# Substitutions in a nanobody designed against heat shock protein 15

The target was heat shock protein 15 from Pseudomonadota.

Target sequence: MNGEARQRVDVWLVRARFAKTRAAAARLITEGGVRLEHNGQPRRIEKPAVELAPGDILVLPLRGALRAIRIEALPARRGPAAEARQLYSELDAERLA

Starting nanobody, numbered sequentially: EVQLVESGGGVVQPGGSLRLSCAASGFILSEVLTYWYRQAAGIERELIARISDFGTKKYVDSVKGRFTISRDNSENTMYLQMNSLRAEDTGLYYCAKDRYTADWERETIWGQGTLVTVSS

Predicted structure:
């Protein structure tokens, strides 16, 4: 496979506006039960350095609910909110009890 | 209850056009990524187009330039406009969405399918 770009999940979470800082993103990953599905293969991730690729699905527990998103792009910066919304596609997820 | 119901399939000659509809109930189409798949006889289902909650549209190469995905949020309905149809486009066409369960499993919700036959 050629042309496959990758980006650290902690960096991506900040740039996509799921976390305000790298430290907050890292804490979410190490403590929050984040899962990554790559090529249909789901796994729990514990290290902020794990890398994402377009097409991956990231599942994160935020504010008492699961958010499931498909990674559409790997940005070079943390841009405005409208730019950030283009970086992923929302999937449906059941609410946590 | 979440439901997807396809319609608009039929028999058409090569070079013809069809517009498929996918009526959604039990969820809001514009809030989640939704898909069109197709399945020819003896072949596994193939993703052909998707539209994100933000409105971003993606297609497989075999349909680019010929098929257009769209939605009407006021009617909670997704469409697939199919132009320049070819015999190899024959198959069952499904709309679909994913859902993550509380058990962290991904399931796909499918409609019943609508048959498209391209024949001379």
């Amino acid at each position: 496979m050629n042309g496959e770009a990758r980006q650290r999940v902690d960096v991506w979470l900040v740039r996509a506006r799921f976390a305000k800082t790298r430290a907050a993103a890292a804490r979410l990953i190490t403590e929050g039960g984040v899962r990554l599905e790559h090529n249909g293969q789901p796994r729990r991730i514990e290290k902020p350095a794990v890398e994402l690729a377009p097409g991956d699905i990231l599942v994160l527990p935020l504010r008492g609910a699961l958010r499931a998103i498909r990674i559409e792009a790997l940005p070079a910066r943390r841009g405005p909110a409208a730019e950030a919304r283009q970086l992923y596609s929302e999937l449906d997820a059941e609410r946590l009890a | 209850e979440v439901q997807l119901v396809e319609s608009g399939g039929g028999v058409v000659q090569p070079g013809g056009s069809l517009r498929l509809s996918c009526a959604a109930s039990g969820f809001i189409l514009s809030e989640v990524l939704t898909y069109w798949y197709r399945q020819a006889a003896g072949i596994e289902r193939e993703l052909i187009a998707r539209i994100s909650d933000f409105g971003t549209k993606k297609y497989v190469d075999s349909v680019k330039g010929r098929f257009t995905i769209s939605r009407d949020n006021s009617e909670n309905t997704m469409y697939l406009q199919m132009n320049s149809l070819r015999a190899e486009d024959t198959g069952l066409y499904y709309c679909a969405k994913d859902r993550y369960t509380a058990d962290w499993e991904r399931e796909t919700i499918w409609g019943q399918g609508t048959l498209v036959t391209v024949s001379s």

All structures and effects on binding described here were computed predictions, plausible but never measured.

## 1. Positions 50 and 99

Changing nanobody arginine 50 to tyrosine and arginine 99 to histidine was predicted to be very harmful relative to the starting design. Arg50 had formed a salt bridge with target Glu72, and Arg99 had rested against target Asp92. The mutant could not be placed reliably, possibly because it lost positive charge beside these acidic residues.

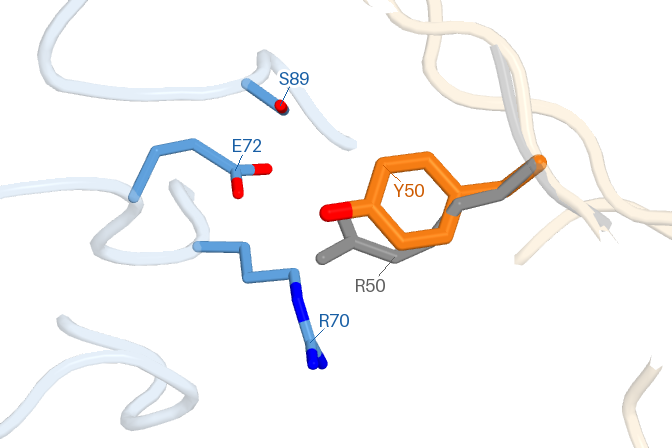
Arginine 50 to tyrosine, overlaid on the earlier pose, with the old side chain gray, the new one orange and target Arg70, Glu72 and Ser89 blue. In every panel, a dashed line is a polar contact in that particular model; the discussion ignores those that don't recur across predictions.

## 2. Positions 54 and 100

Phenylalanine 54 to asparagine with tyrosine 100 to asparagine was predicted to be severely harmful. Phe54 had contacted target Arg85 and Gln86, while Tyr100 had covered a hydrophobic patch including target Ile57, Val59 and Ala68 and hydrogen-bonded to Glu37. Small, polar asparagines probably could not replace these rings, and no dependable complex emerged.

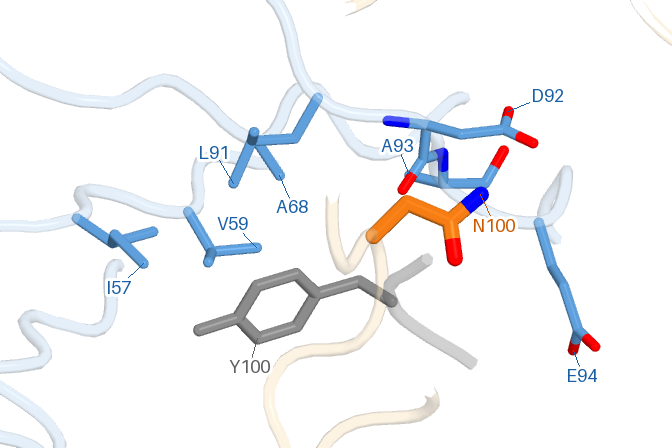
Tyrosine 100 to asparagine, overlaid on the earlier pose near target Ile57, Val59 and Ala68.

## 3. Positions 32 and 102

Valine 32 to tyrosine and alanine 102 to valine were together predicted to be helpful, and both were kept. In CDR1, Tyr32 preserved contacts with target Leu91 and Asp92, reached Glu90 and added a hydrogen bond to Asp92, which a valine side chain cannot make. In CDR3, Val102 retained the backbone hydrogen bond to target Glu94 and also packed against it. Either larger side chain could have contributed.

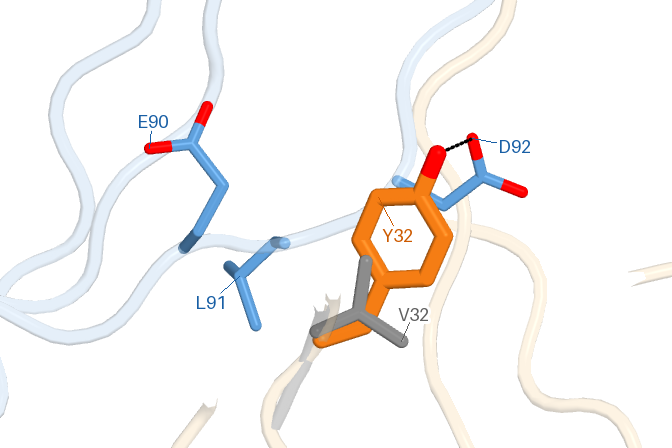
Valine 32 to tyrosine beside target Glu90, Leu91 and Asp92.

## 4. Positions 34 and 104

Threonine 34 to valine with tryptophan 104 to arginine was predicted to be helpful, giving a new best design so far. Nanobody position 34 made no persistent target contact in either form. Arg104 kept tryptophan's contacts with target Gly33, Arg35, Val59 and Leu66 and added a hydrogen bond to the Gly33 backbone. Its long stem and hydrogen-donating tip plausibly suited this partly nonpolar surface.

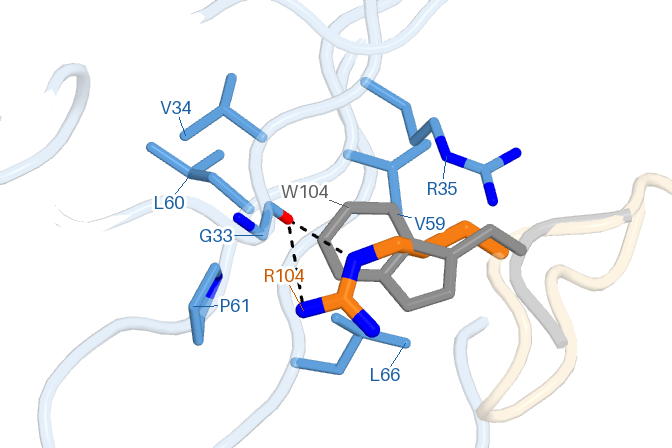
Tryptophan 104 to arginine among target Gly33, Arg35, Val59 and Leu66.

## 5. Positions 33 and 35

The combination of leucine 33 to isoleucine and tyrosine 35 to lysine was predicted to be very harmful. Nanobody Leu33 had paired its backbone with target Glu90 and contacted Arg70, Ser89 and Leu91, whereas nanobody Tyr35 had only grazed Leu91. Branching nearer the backbone may have disturbed that pairing, but no reliable structure was available to check this.

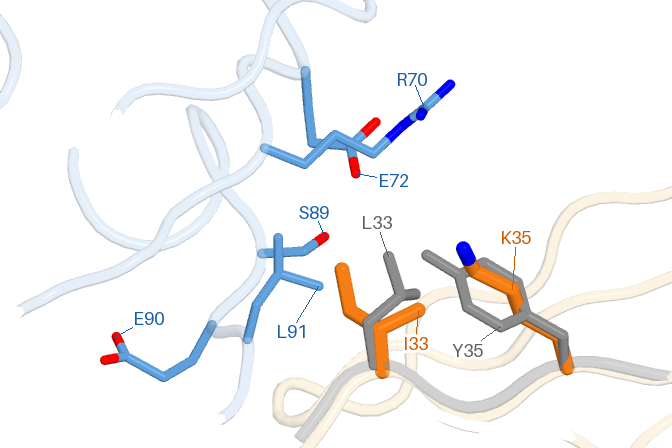
Leucine 33 to isoleucine and tyrosine 35 to lysine, overlaid on the earlier pose near target Arg70, Glu90 and Leu91.

## 6. Positions 31 and 54

Glutamate 31 to lysine and phenylalanine 54 to alanine were jointly predicted to be helpful and were carried forward. Ala54 gave up the ring's packing against target Arg85 and Gln86, and Val102 lost its packing against target Glu94, so the contacts did not explain the gain. Position 31 still only brushed target Glu90, although reversing its charge may have relieved repulsion.

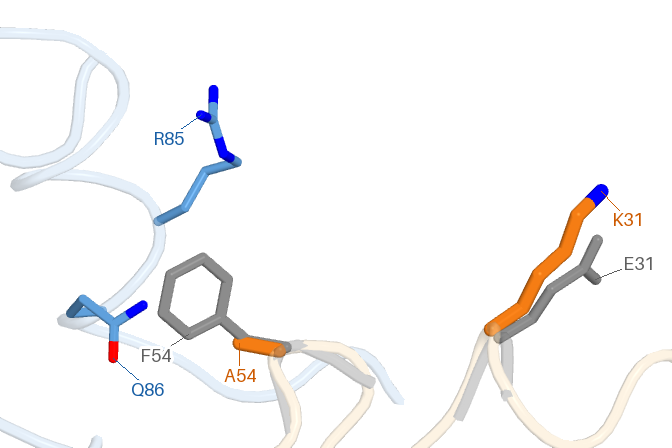
Phenylalanine 54 to alanine and glutamate 31 to lysine, with target Arg85 and Gln86.

## 7. Positions 50, 97, 99 and 104

This mutant combined arginine 50 to leucine, lysine 97 to valine, arginine 99 to glutamate and arginine 104 to threonine, a set predicted to be severely harmful. It removed the side chains that formed salt bridges with target Glu72 and Asp92 and bonded to Gly33, and put an acid where Arg99 had met Asp92. Poorer charge complementarity probably explained why no credible pose was found.

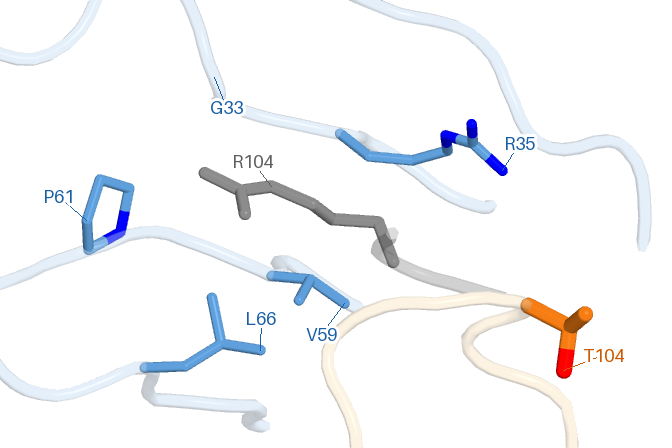
Arginine 104 to threonine, overlaid on the earlier pose near target Gly33, Arg35 and Val59.

## 8. Positions 28 and 104

Isoleucine 28 to alanine with arginine 104 to tryptophan was predicted to be harmful. Position 28 had no lasting target contact. Trp104 covered the same residues as arginine but lost the hydrogen bond to target Gly33. That loss may have outweighed a new salt bridge between nanobody Asp53 and target Arg85.

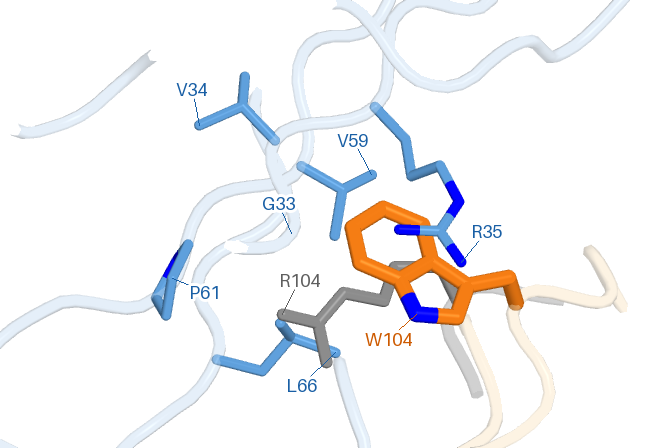
Arginine 104 to tryptophan among target Gly33, Arg35, Val59 and Leu66.

## 9. Positions 54, 98, 102 and 104

Alanine 54 to phenylalanine, aspartate 98 to glutamate, valine 102 to alanine and arginine 104 to tryptophan were collectively predicted to be harmful. Phe54 regained its packing, and Glu98 and Lys58 formed salt bridges with target Arg70 and Glu72, respectively. However, Ala102 lost contact with target Leu96 and Trp104 with target Gly33, suggesting that these CDR3 contacts mattered more than the additions.

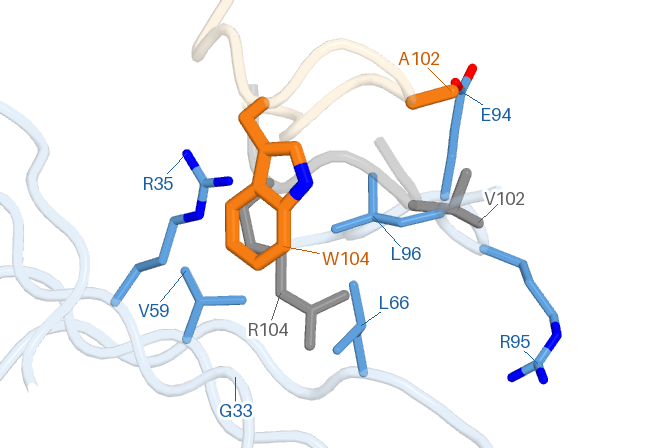
Arginine 104 to tryptophan and valine 102 to alanine, with target Gly33, Val59, Glu94 and Leu96.

## 10. Positions 32, 33, 53 and 104

Changing tyrosine 32 to glutamine, leucine 33 to isoleucine, aspartate 53 to serine and arginine 104 to phenylalanine was predicted to be very harmful. Each replaced residue had hydrogen-bonded to the target: Tyr32 to Asp92, Leu33 and Asp53 to the Glu90 backbone, and Arg104 to Gly33. The mutant's placement was uncertain, and no single substitution could be blamed.

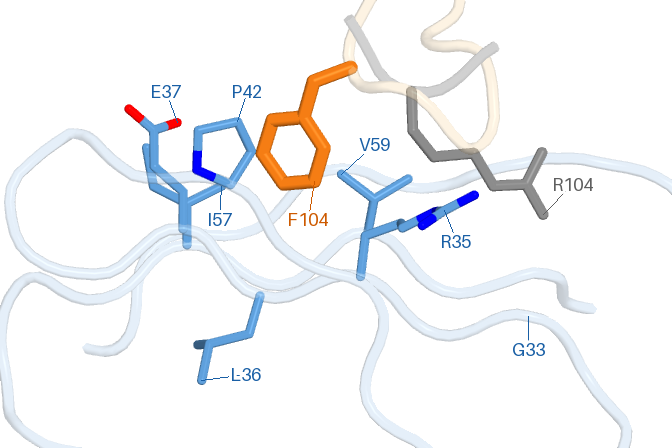
Arginine 104 to phenylalanine, with target Gly33, Arg35, Glu37 and Val59.

## 11. Positions 52 and 98

Serine 52 to tryptophan with aspartate 98 to glutamate was predicted to be strongly harmful. Ser52 had only skimmed target Ser89, whereas Trp52 contacted target Glu72, Tyr88 and Ser89 and bonded to the Tyr88 backbone. Glu98 met target Leu91. Elsewhere, Lys97 and Thr101 lost packing against the target, and Arg104 lost its bond to target Gly33. The bulky ring may have shifted the nanobody at the expense of CDR3.

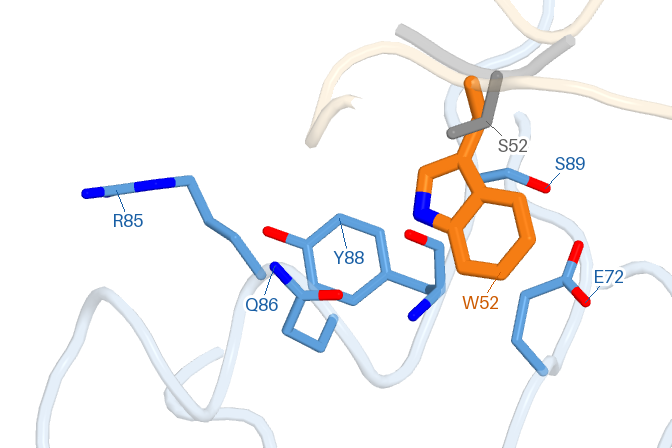
Serine 52 to tryptophan beside target Glu72, Tyr88 and Ser89.

## 12. Positions 31 and 101

Together, lysine 31 to aspartate and threonine 101 to histidine were predicted to be harmful. His101 kept threonine's contact with target Glu94 and added hydrogen bonds to target Glu94 and Arg35, so its contacts did not explain the decline. Asp31 restored negative charge near target Glu90, consistent with the repulsion proposed for mutant 6.

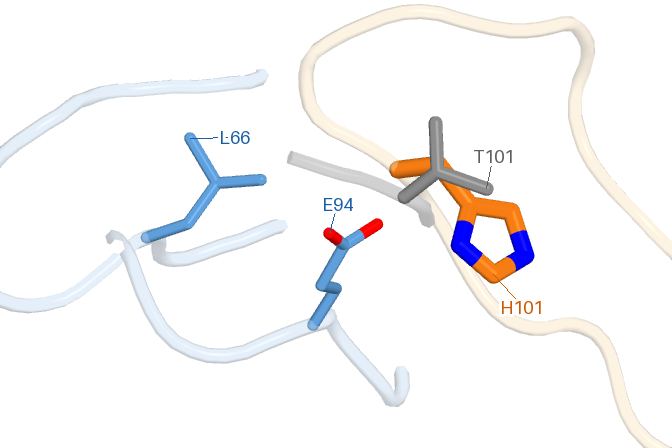
Threonine 101 to histidine beside target Leu66 and Glu94.

## 13. Positions 99 and 100

Arginine 99 to histidine with tyrosine 100 to arginine was predicted to be very harmful, leaving no trustworthy pose. Arg99 had lain against target Asp92 and Ala93, and Tyr100 had made backbone hydrogen bonds with target Asp92 and Glu94. A charged side chain was probably a poor match for the hydrophobic patch beneath the tyrosine ring.

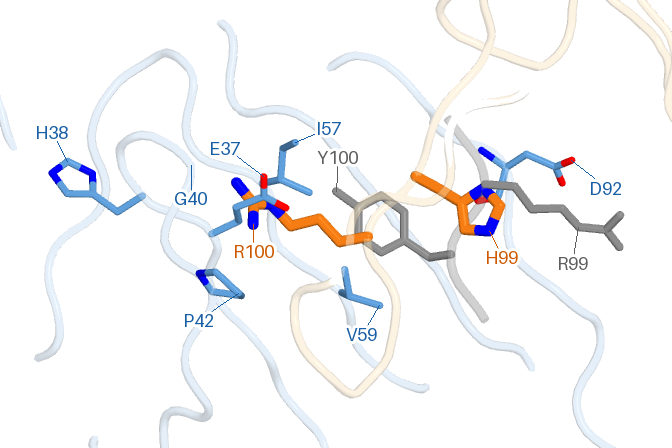
Tyrosine 100 to arginine and arginine 99 to histidine, overlaid on the earlier pose near target Glu37, Ile57, Val59 and Asp92.

## 14. Positions 98 and 101

The pairing of aspartate 98 to lysine and threonine 101 to tyrosine was predicted to be severely harmful. Asp98 had scarcely reached target Asp92, and Thr101 had rested on target Glu94. These modest contacts did not explain why the mutant could not be positioned reliably, though the shape of CDR3 may have changed.

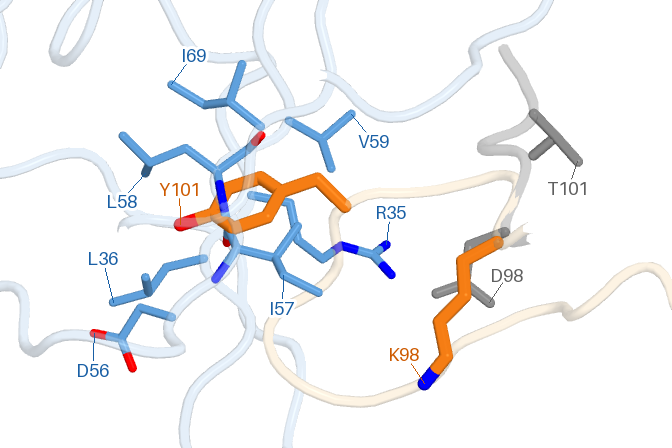
Threonine 101 to tyrosine and aspartate 98 to lysine, overlaid on the earlier pose with target Arg35, Ile57 and Val59.

## 15. Positions 52, 56, 100 and 103

Serine 52 to histidine, threonine 56 to histidine, tyrosine 100 to asparagine and aspartate 103 to glutamate were predicted to be very harmful in combination. Ser52, Thr56 and Asp103 had made only marginal target contacts. Losing the extensively packed Tyr100 was therefore the likeliest reason that no convincing complex formed.

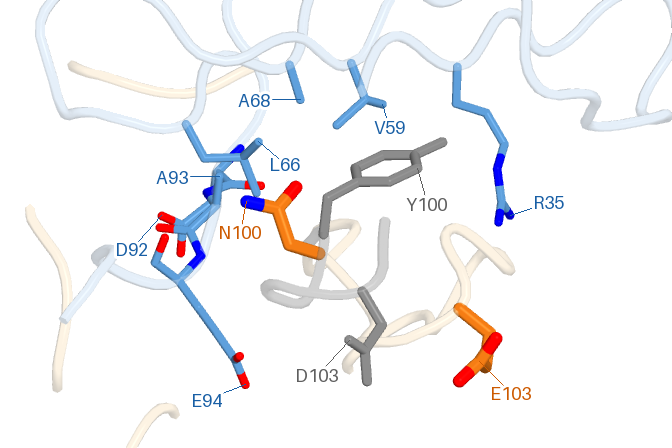
Tyrosine 100 to asparagine and aspartate 103 to glutamate, overlaid on the earlier pose near target Arg35, Val59 and Ala68.

## 16. Positions 32, 99, 100 and 104

This mutant carried tyrosine 32 to asparagine, arginine 99 to glutamate, tyrosine 100 to isoleucine and arginine 104 to glutamine. The set was predicted to be strongly harmful, and the pose was unresolved. Although hydrophobic, isoleucine could not reproduce tyrosine's hydrogen bond to target Glu37. An acid beside target Asp92 and shorter side chains at 32 and 104 may also have contributed.

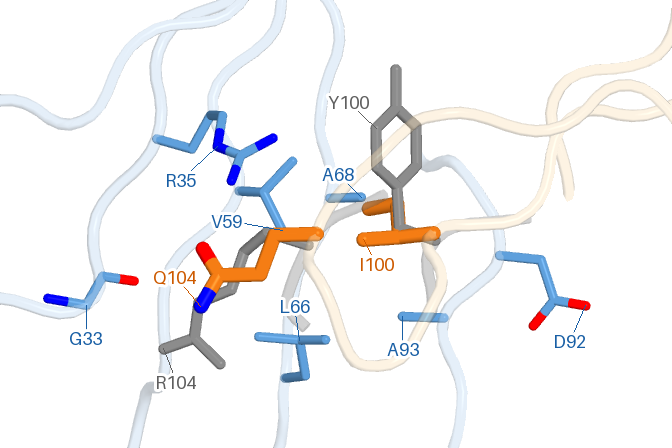
Tyrosine 100 to isoleucine and arginine 104 to glutamine, overlaid on the earlier pose near target Gly33, Val59 and Ala68.

## 17. Positions 31, 57, 98 and 107

Lysine 31 to arginine, lysine 57 to isoleucine, aspartate 98 to glutamate and glutamate 107 to lysine were together predicted to be helpful, and all entered the best design so far. Nanobody Arg31 and Glu98 touched the target only lightly, and positions 57 and 107 had no consistent contact. The benefit may have been indirect: Lys58 gained a salt bridge with target Glu72 and Arg99 reached target Glu94, although Leu33 lost contact with target Arg70.

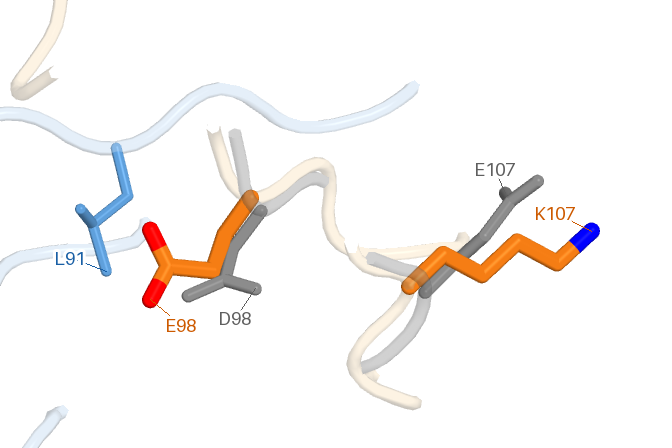
Aspartate 98 to glutamate and glutamate 107 to lysine, with target Leu91.

## 18. Positions 32, 98, 101 and 106

Changing tyrosine 32 to leucine, glutamate 98 to aspartate, threonine 101 to phenylalanine and arginine 106 to tyrosine was predicted to be very harmful. Leu32 kept its packing but lost the hydrogen bond to target Asp92. Target Glu37 lost both its salt bridge with Arg106 and its hydrogen bond with Tyr100. New salt bridges from Asp98, Arg99 and Asp103 to target Arg70, Glu94 and Arg35, respectively, apparently did not compensate.

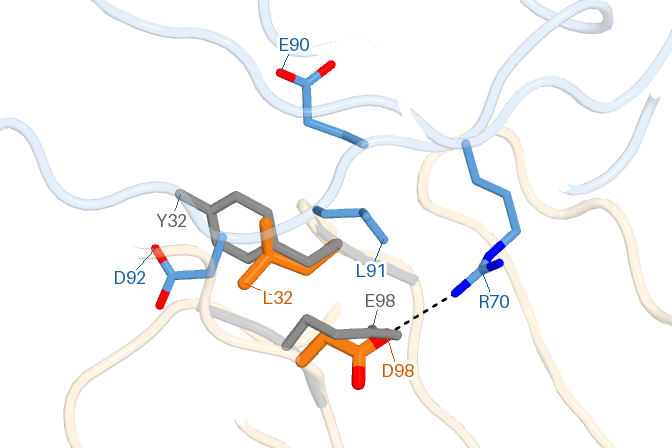
Tyrosine 32 to leucine and glutamate 98 to aspartate, with target Arg70, Glu90, Leu91 and Asp92.

## The resulting design and the target's preferences

Mutant 17 was the best overall, with a confidently modelled interface and a large predicted improvement over the start. It differed from the starting nanobody in carrying Arg31, Tyr32, Val34, Ala54, Ile57, Glu98, Val102, Arg104 and Lys107.

Final sequence: EVQLVESGGGVVQPGGSLRLSCAASGFILSRYLVYWYRQAAGIERELIARISDAGTIKYVDSVKGRFTISRDNSENTMYLQMNSLRAEDTGLYYCAKERYTVDRERKTIWGQGTLVTVSS

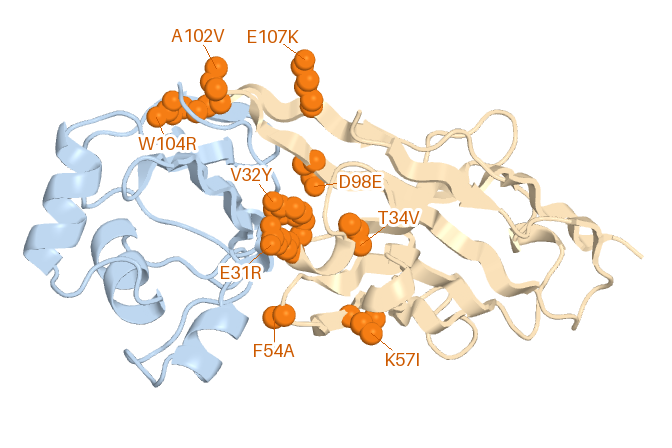
The final complex, with the target pale blue, the nanobody pale orange and side chains that differ from the start as orange spheres.

No substitution was tested alone, so preferences at individual positions remained inferences. The predictions favored backbone pairing from nanobody Leu33 and Tyr100 to the target's Glu90 to Glu94 stretch. They also favored side chains that both packed and hydrogen-bonded: Tyr100 across target Ile57, Val59 and Ala68 to Glu37, Tyr32 at target Asp92, and Arg104 at target Gly33. Basic residues complemented the target's acids, with Arg50 and Lys58 facing Glu72, Lys97 and Arg99 facing Asp92, and Arg106 facing Glu37. Valine suited position 102, and position 54 needed no ring.

The predictions disfavored mutants that replaced Tyr100 or Leu33, removed those positive charges, placed an acid at 31 or put bulky rings at 52 or 101. Added contacts were generally not favored when they came at the cost of the hydrogen bonds made by CDR3.